# Minibinder design review: chorismate lyase

The target was chorismate lyase from a Gammaproteobacteria bacterium.

Target sequence: MIKNNVKILRKLTEKRKLDRSCSSVEESLPPFLRAVLLADGTVTSLISAFMGEEIDVLTVEQSFIKMPEELSFLELEKDANAFVRKVNLIGRTTNKQYAYAESLLNPAFIEEDLFRALTNEGVGMGAVLRNKAQGSYREIINIDDTSTKIAERTYAVYLNGRPCILITEAFTIDNF

Starting binder: MSDELYAKFQKLTPEEKAEFKKKKREFNRKVAERYEKEGIDPGDADAFFEAQKIYDKVMDEFIEKVLKRR

In silico complex, binder last:
Amino acid sequence: MIKNNVKILRKLTEKRKLDRSCSSVEESLPPFLRAVLLADGTVTSLISAFMGEEIDVLTVEQSFIKMPEELSFLELEKDANAFVRKVNLIGRTTNKQYAYAESLLNPAFIEEDLFRALTNEGVGMGAVLRNKAQGSYREIINIDDTSTKIAERTYAVYLNGRPCILITEAFTIDNF
Amino acid sequence: MSDELYAKFQKLTPEEKAEFKKKKREFNRKVAERYEKEGIDPGDADAFFEAQKIYDKVMDEFIEKVLKRR
């Protein structure tokens, strides 16, 4: 059960406007990871191309939850139905964990066919959005690059002008 | 909630929005009672989207009644 995932909610209450210049990302991070943190593209494809191995999207857990508190950014009231998806991005050949991602979806604002595609096991949400929701766009909300072990970003996906999905990606620095 | 229903909701007065939200809570309560009585898993996506279709219809009818009073 993902019902106590305070991390996404805490990030939104501490919301910061991100400057997209390279100088806003910790310079001691591996150069490729600095680019990934700022990328608007599909992270799995970027990692696969740079590292030279296929990336498996492995589901840790996904389920509907009742919101423990209001999250006005996604128009989710307390006790509303939301959907949480937790995945690991694993190198197929090396078994390295490149990233862990948590996603919070407001299914009331997502068409059923798109929702089922976005929550299909083994598929990265970035690829689904590129293929099935070409009018969607992403907004990076926060980057936390202060840890020596994990570099993290949070972004929103807008569908039809409404923010419908929040995604937090935690990248394992040592594997880049 | 369909884009059309959402647009109608945004045009309501604060008092009318309160009525809409009360009706929404009533709908959600009845769905939860039905799920418990019939043993339906509330985490089932088919059940969620079935309820969502009914919700859109019920709430559209309700909002039209509210707008008719103007």

All structures and binding effects described here were computed, not measured.

## 1. Phe48 to Tyr

The Phe48 to Tyr variant was predicted to be a worse binder than the incumbent, the starting design. From the binder's third helix, Phe48 had nestled against target Phe64, Asn81 and Pro107. The mutant had no reliably modelled complex, suggesting little room for an added hydroxyl.

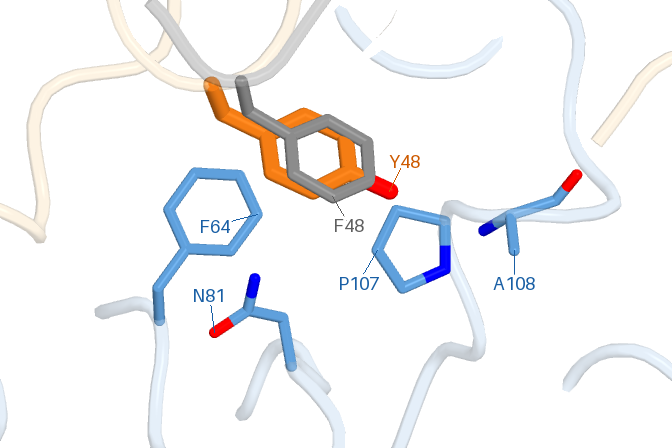
Binder Phe48 (gray) to Tyr (orange), with target Phe64, Asn81, Pro107 and Ala108 in blue. Throughout, dashed lines are the polar contacts of just the one model drawn; a bond that most other predictions lack is treated as absent in the text.

## 2. Tyr6 to Gln, Ala45 to Arg, Lys53 to Asn

This mutant was expected to bind less avidly than the incumbent, and its placement was uncertain. Tyr6, in the first helix, had hydrogen-bonded to target Glu75 and lain against Glu75, Phe109 and Arg162; Ala45 and Lys53 had only grazed the target. Losing the ring or bringing another positive charge near target Arg116 could have hurt, but neither was tested alone.

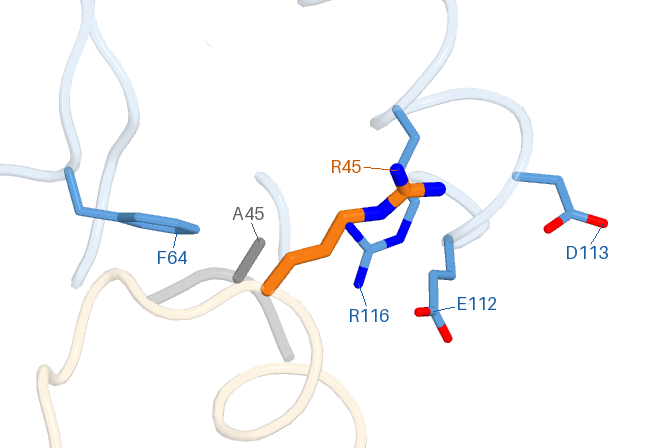
Ala45 to Arg, overlaid on the earlier pose, near target Phe64, Glu112 and Arg116.

## 3. Asp44 to Asn, Asp46 to Glu, Lys53 to Gln

Given these mutations, the binder was predicted to bind worse, with no dependable pose. Asp46 had formed a salt bridge with target Arg116 while sitting near the like-charged Glu112; the other two residues were peripheral. A longer acid may have upset that balance, though the cause was not isolated.

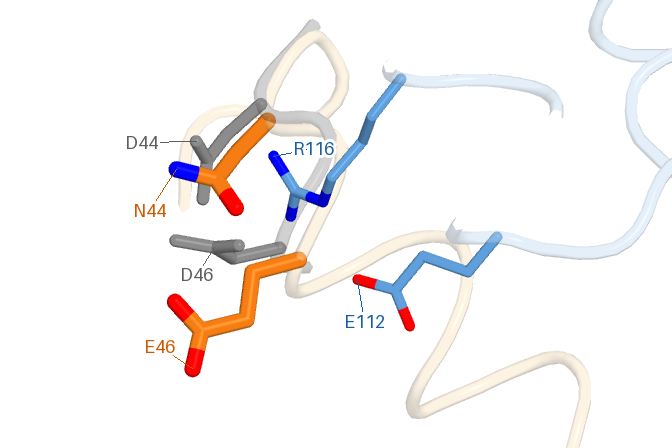
Asp46 to Glu and Asp44 to Asn, with target Glu112 and Arg116.

## 4. Met1 to Phe, Asp3 to Asn, Lys53 to Thr

In this variant, predicted recognition of the target was poorer and the binding mode unresolved. Met1 had touched target Phe109 and made a backbone hydrogen bond with Ala108, while Asp3 had formed a salt bridge with Arg162. Lys53 had only brushed target Glu112. No single mutation could be blamed.

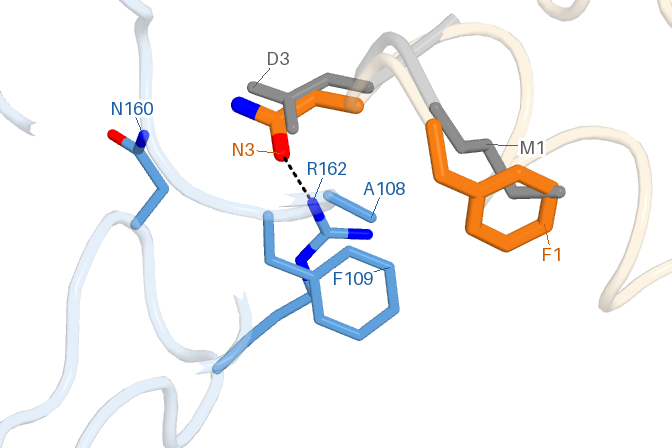
Met1 to Phe and Asp3 to Asn, with target Ala108, Phe109, Asn160 and Arg162.

## 5. Met1 to Ile

The Met1 to Ile candidate was modelled as about as good a binder as the incumbent, which stayed in place. Isoleucine preserved both the backbone bond to target Ala108 and the packing on Phe109, consistent with one hydrophobic side chain standing in for another.

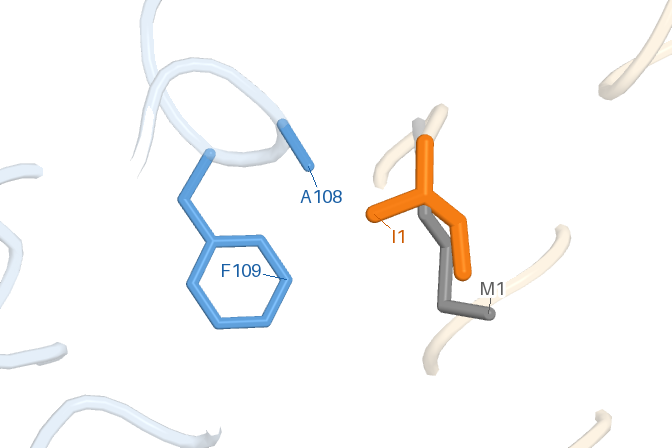
Met1 to Ile beside target Ala108 and Phe109.

## 6. Gly43 to Gln

The Gly43 to Gln mutant was expected to bind more avidly and became the incumbent. This loop glycine had scarcely reached target Phe64. Glutamine packed against Ser63 and Phe64 of the target strand and hydrogen-bonded to the Phe64 backbone, probably giving the loop an anchor.

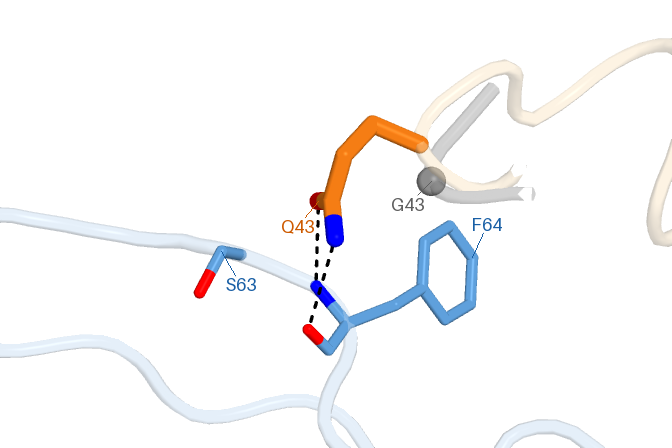
Gly43 to Gln beside target Ser63 and Phe64.

## 7. Ala45 to Trp

With Ala45 changed to Trp, the binder was predicted to bind far worse. Alanine, in the third helix, had sat close to target Phe64 and Arg116. No trustworthy complex emerged, and the bulky indole probably exceeded the space between them.

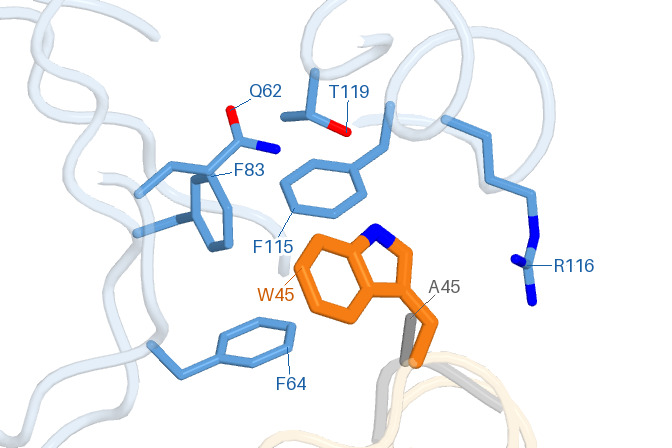
Ala45 to Trp among target Phe64, Phe83, Phe115 and Arg116.

## 8. Asp3 to Ala

In the Asp3 to Ala variant, computed recognition was better, and the mutation was carried forward. The salt bridge to target Arg162 disappeared, leaving only glancing contact with Asn160 and Arg162. The contacts did not explain the gain, although alanine generally suits helices and avoids the cost of stripping water from a charge.

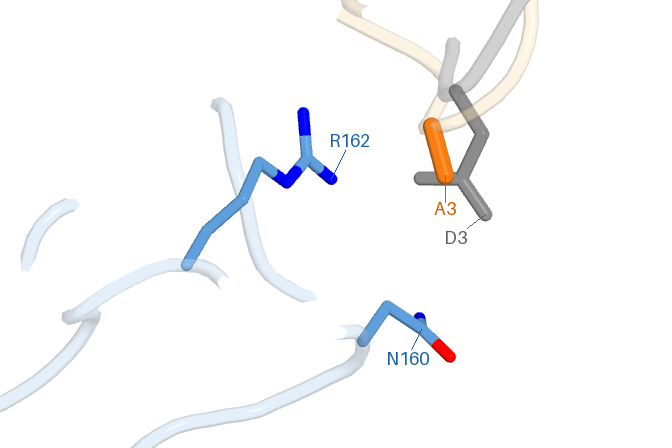
Asp3 to Ala near target Asn160 and Arg162.

## 9. Ala45 to Val

The Ala45 to Val candidate was predicted to be a better binder and replaced the incumbent. Alanine had by then rested on target Phe64; valine reached Phe115 and Arg116 on the target helix. A small hydrophobic addition apparently filled a space too tight for tryptophan.

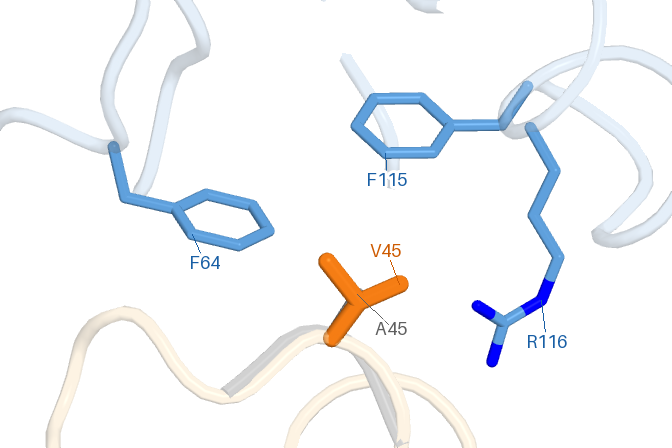
Ala45 to Val with target Phe64, Phe115 and Arg116.

## 10. Arg25 to Lys, Lys53 to Glu, Tyr55 to Phe

This mutant was expected to bind more avidly, and all three mutations were kept. Position 25, in the second helix, only skimmed target Glu77 before and after, while positions 53 and 55 made no lasting target contact. The contacts neither explained the improvement nor singled out a mutation.

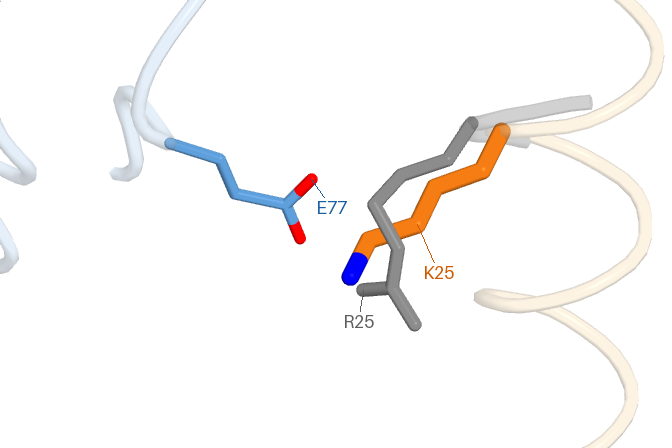
Arg25 to Lys near target Glu77.

## 11. Gln43 to Leu

Given Leu in place of Gln43, the binder was predicted to bind much worse. Leucine still touched target Phe64 but lost Ser63 and the hydrogen bond to the Phe64 backbone. Hydrophobic contact alone seemed a poor substitute for the amide.

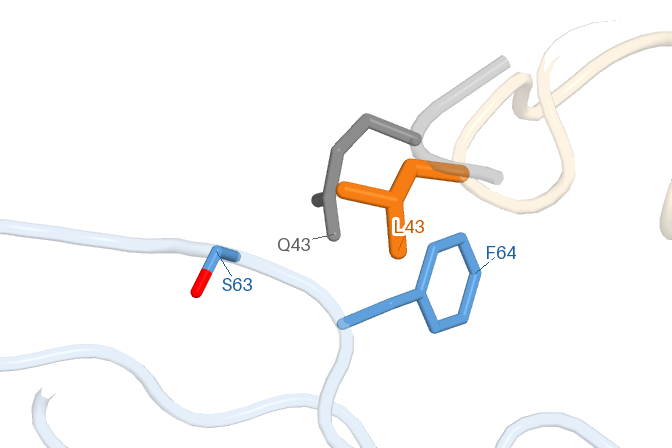
Gln43 to Leu beside target Ser63 and Phe64.

## 12. Phe49 to Thr

In the Phe49 to Thr variant, predicted recognition was far poorer, with no settled pose. From the third helix, the ring had covered target Glu112 and Phe115. Small, polar threonine presumably could not span that surface.

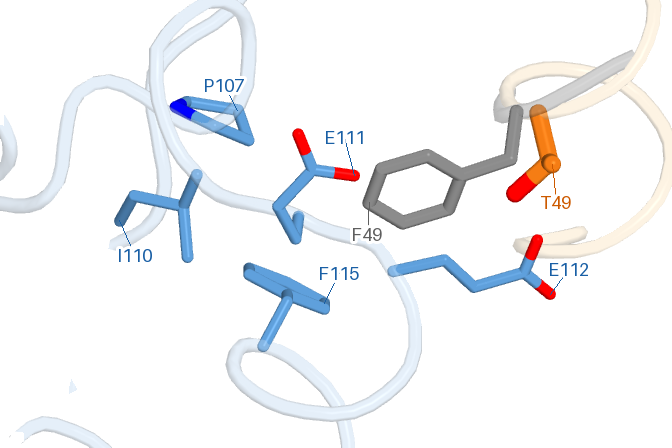
Phe49 to Thr, overlaid on the earlier pose, with target Glu111, Glu112 and Phe115.

## 13. Met1 to Phe

The Met1 to Phe variant was computed to be a better binder and became the incumbent. It retained methionine's packing on target Phe109 and the binder backbone's hydrogen bonds to Ala108 and Arg162, and added packing on Ala108. The ring probably covered this target loop more fully than methionine or isoleucine. Candidate 4's setback therefore likely reflected its other mutations or its earlier background.

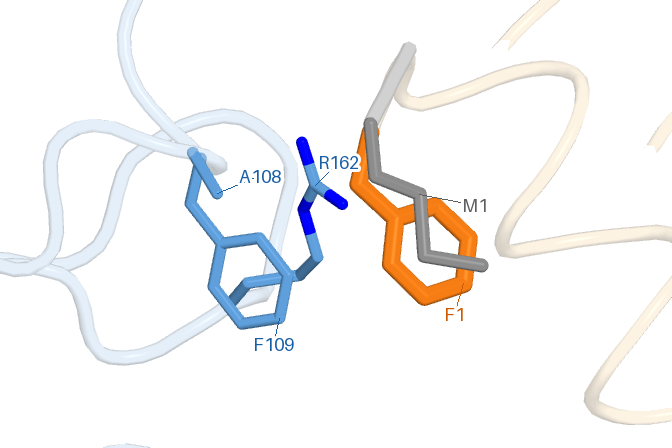
Met1 to Phe with target Ala108, Phe109 and Arg162.

## 14. Gln43 to Leu

Made on the new incumbent, the Gln43 to Leu mutant was expected to bind far less avidly. Leucine touched target Phe64 and Lys66 but again gave up Ser63 and the backbone hydrogen bond. Binder Phe1 also lost its packing on target Ala108. The repeat strengthened the case for a hydrogen-bonding side chain here.

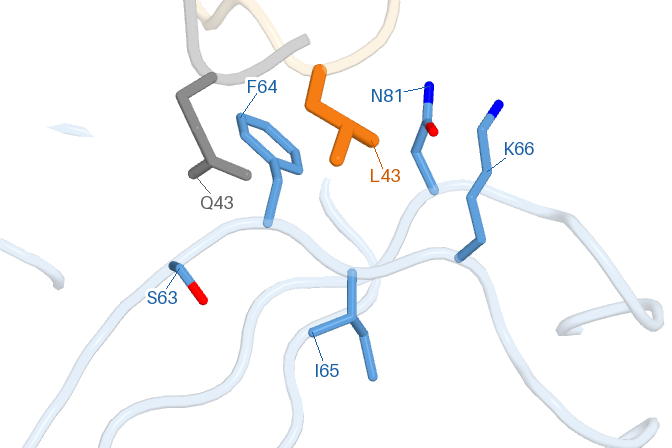
Gln43 to Leu with target Ser63, Phe64 and Lys66.

## 15. Gln52 to Phe

With Gln52 changed to Phe, the binder was predicted to bind much worse and could not be placed reliably. Glutamine, in the third helix, had leaned on target Ala108. A rigid ring may have crowded that loop.

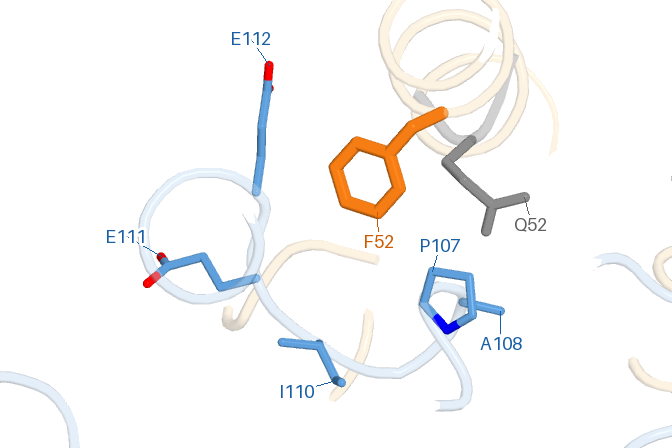
Gln52 to Phe near target Pro107, Ala108 and Glu111.

## 16. Phe49 to Val

In the Phe49 to Val variant, modelled recognition was far poorer and the pose uncertain. Phenylalanine had lain across target Glu111, Glu112 and Phe115. Valine fared like threonine, suggesting that hydrophobicity was insufficient without the ring's reach and flat shape.

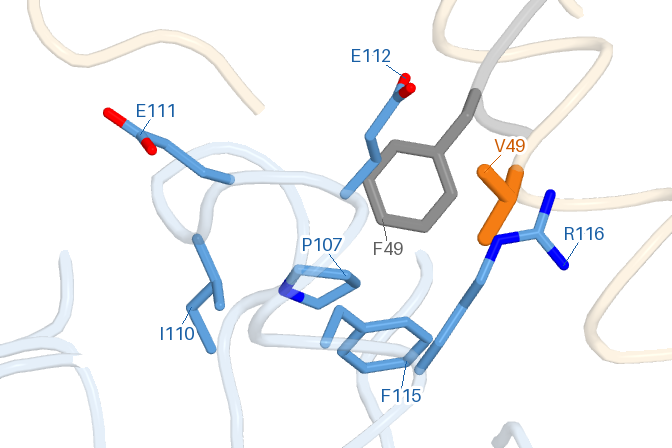
Phe49 to Val with target Glu111, Glu112 and Phe115.

## 17. Phe1 to Thr, Asp46 to Asn, Gln52 to Asp

This candidate was predicted to be a far worse binder than the incumbent and yielded no credible complex. It removed the ring on target Ala108 and Phe109, neutralized the partner of target Arg116, and put a short acid where glutamine had met Ala108. Any of these could have contributed.

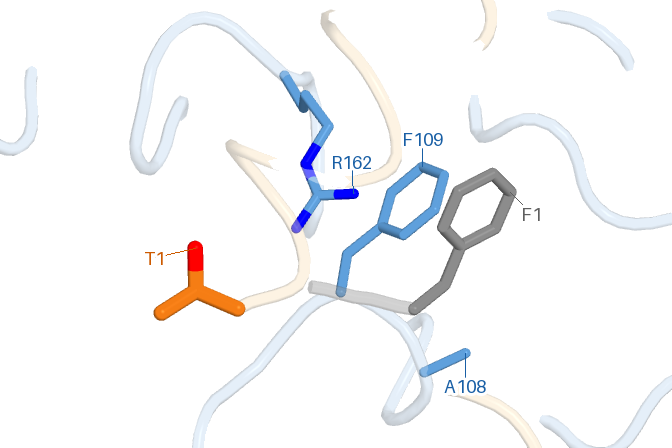
Phe1 to Thr, overlaid on the earlier pose, with target Ala108, Phe109 and Arg162.

## Final design and target preferences

Candidate 13 was the best overall, predicted to bind far better than the start through a confidently modelled interface. It carried Phe1, Ala3, Lys25, Gln43, Val45, Glu53 and Phe55.

Final binder: FSAELYAKFQKLTPEEKAEFKKKKKEFNRKVAERYEKEGIDPQDVDAFFEAQEIFDKVMDEFIEKVLKRR

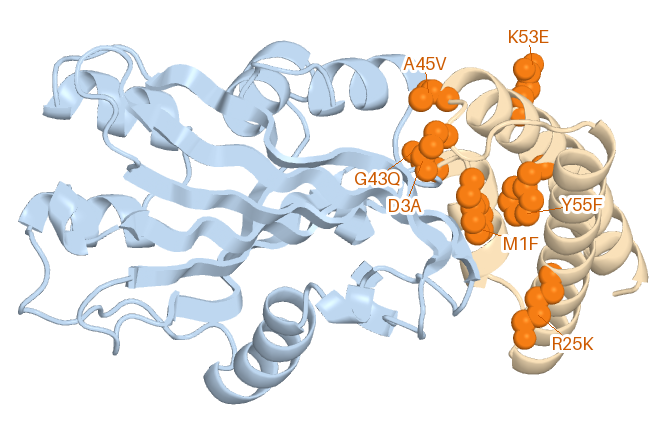
The final complex, with the target pale blue, the binder pale orange and side chains changed from the start as orange spheres.

The predictions favored a hydrophobic center on the binder's third helix: Phe48 against target Phe64, Asn81 and Pro107; Phe49 across target Glu111, Glu112 and Phe115; and a compact Val45 among target Phe64, Phe115 and Arg116. Beside it, they favored Gln43, hydrogen-bonded to the target's Phe64 backbone, and Gln52 against target Ala108.

At the binder's N-terminus, they favored an aromatic Phe1 on target Ala108 and Phe109, and a small Ala3 by target Asn160 over an aspartate paired with Arg162. Binder Tyr6, bonded to target Glu75, and Asp46, paired with target Arg116, looked worth keeping, though neither was mutated alone.

The binder changes to avoid, on these predictions, were a hydroxyl on the ring at 48, small branched residues at 49, bulky aromatics at 45 or 52, and trading the amide at 43 for a purely hydrophobic side chain.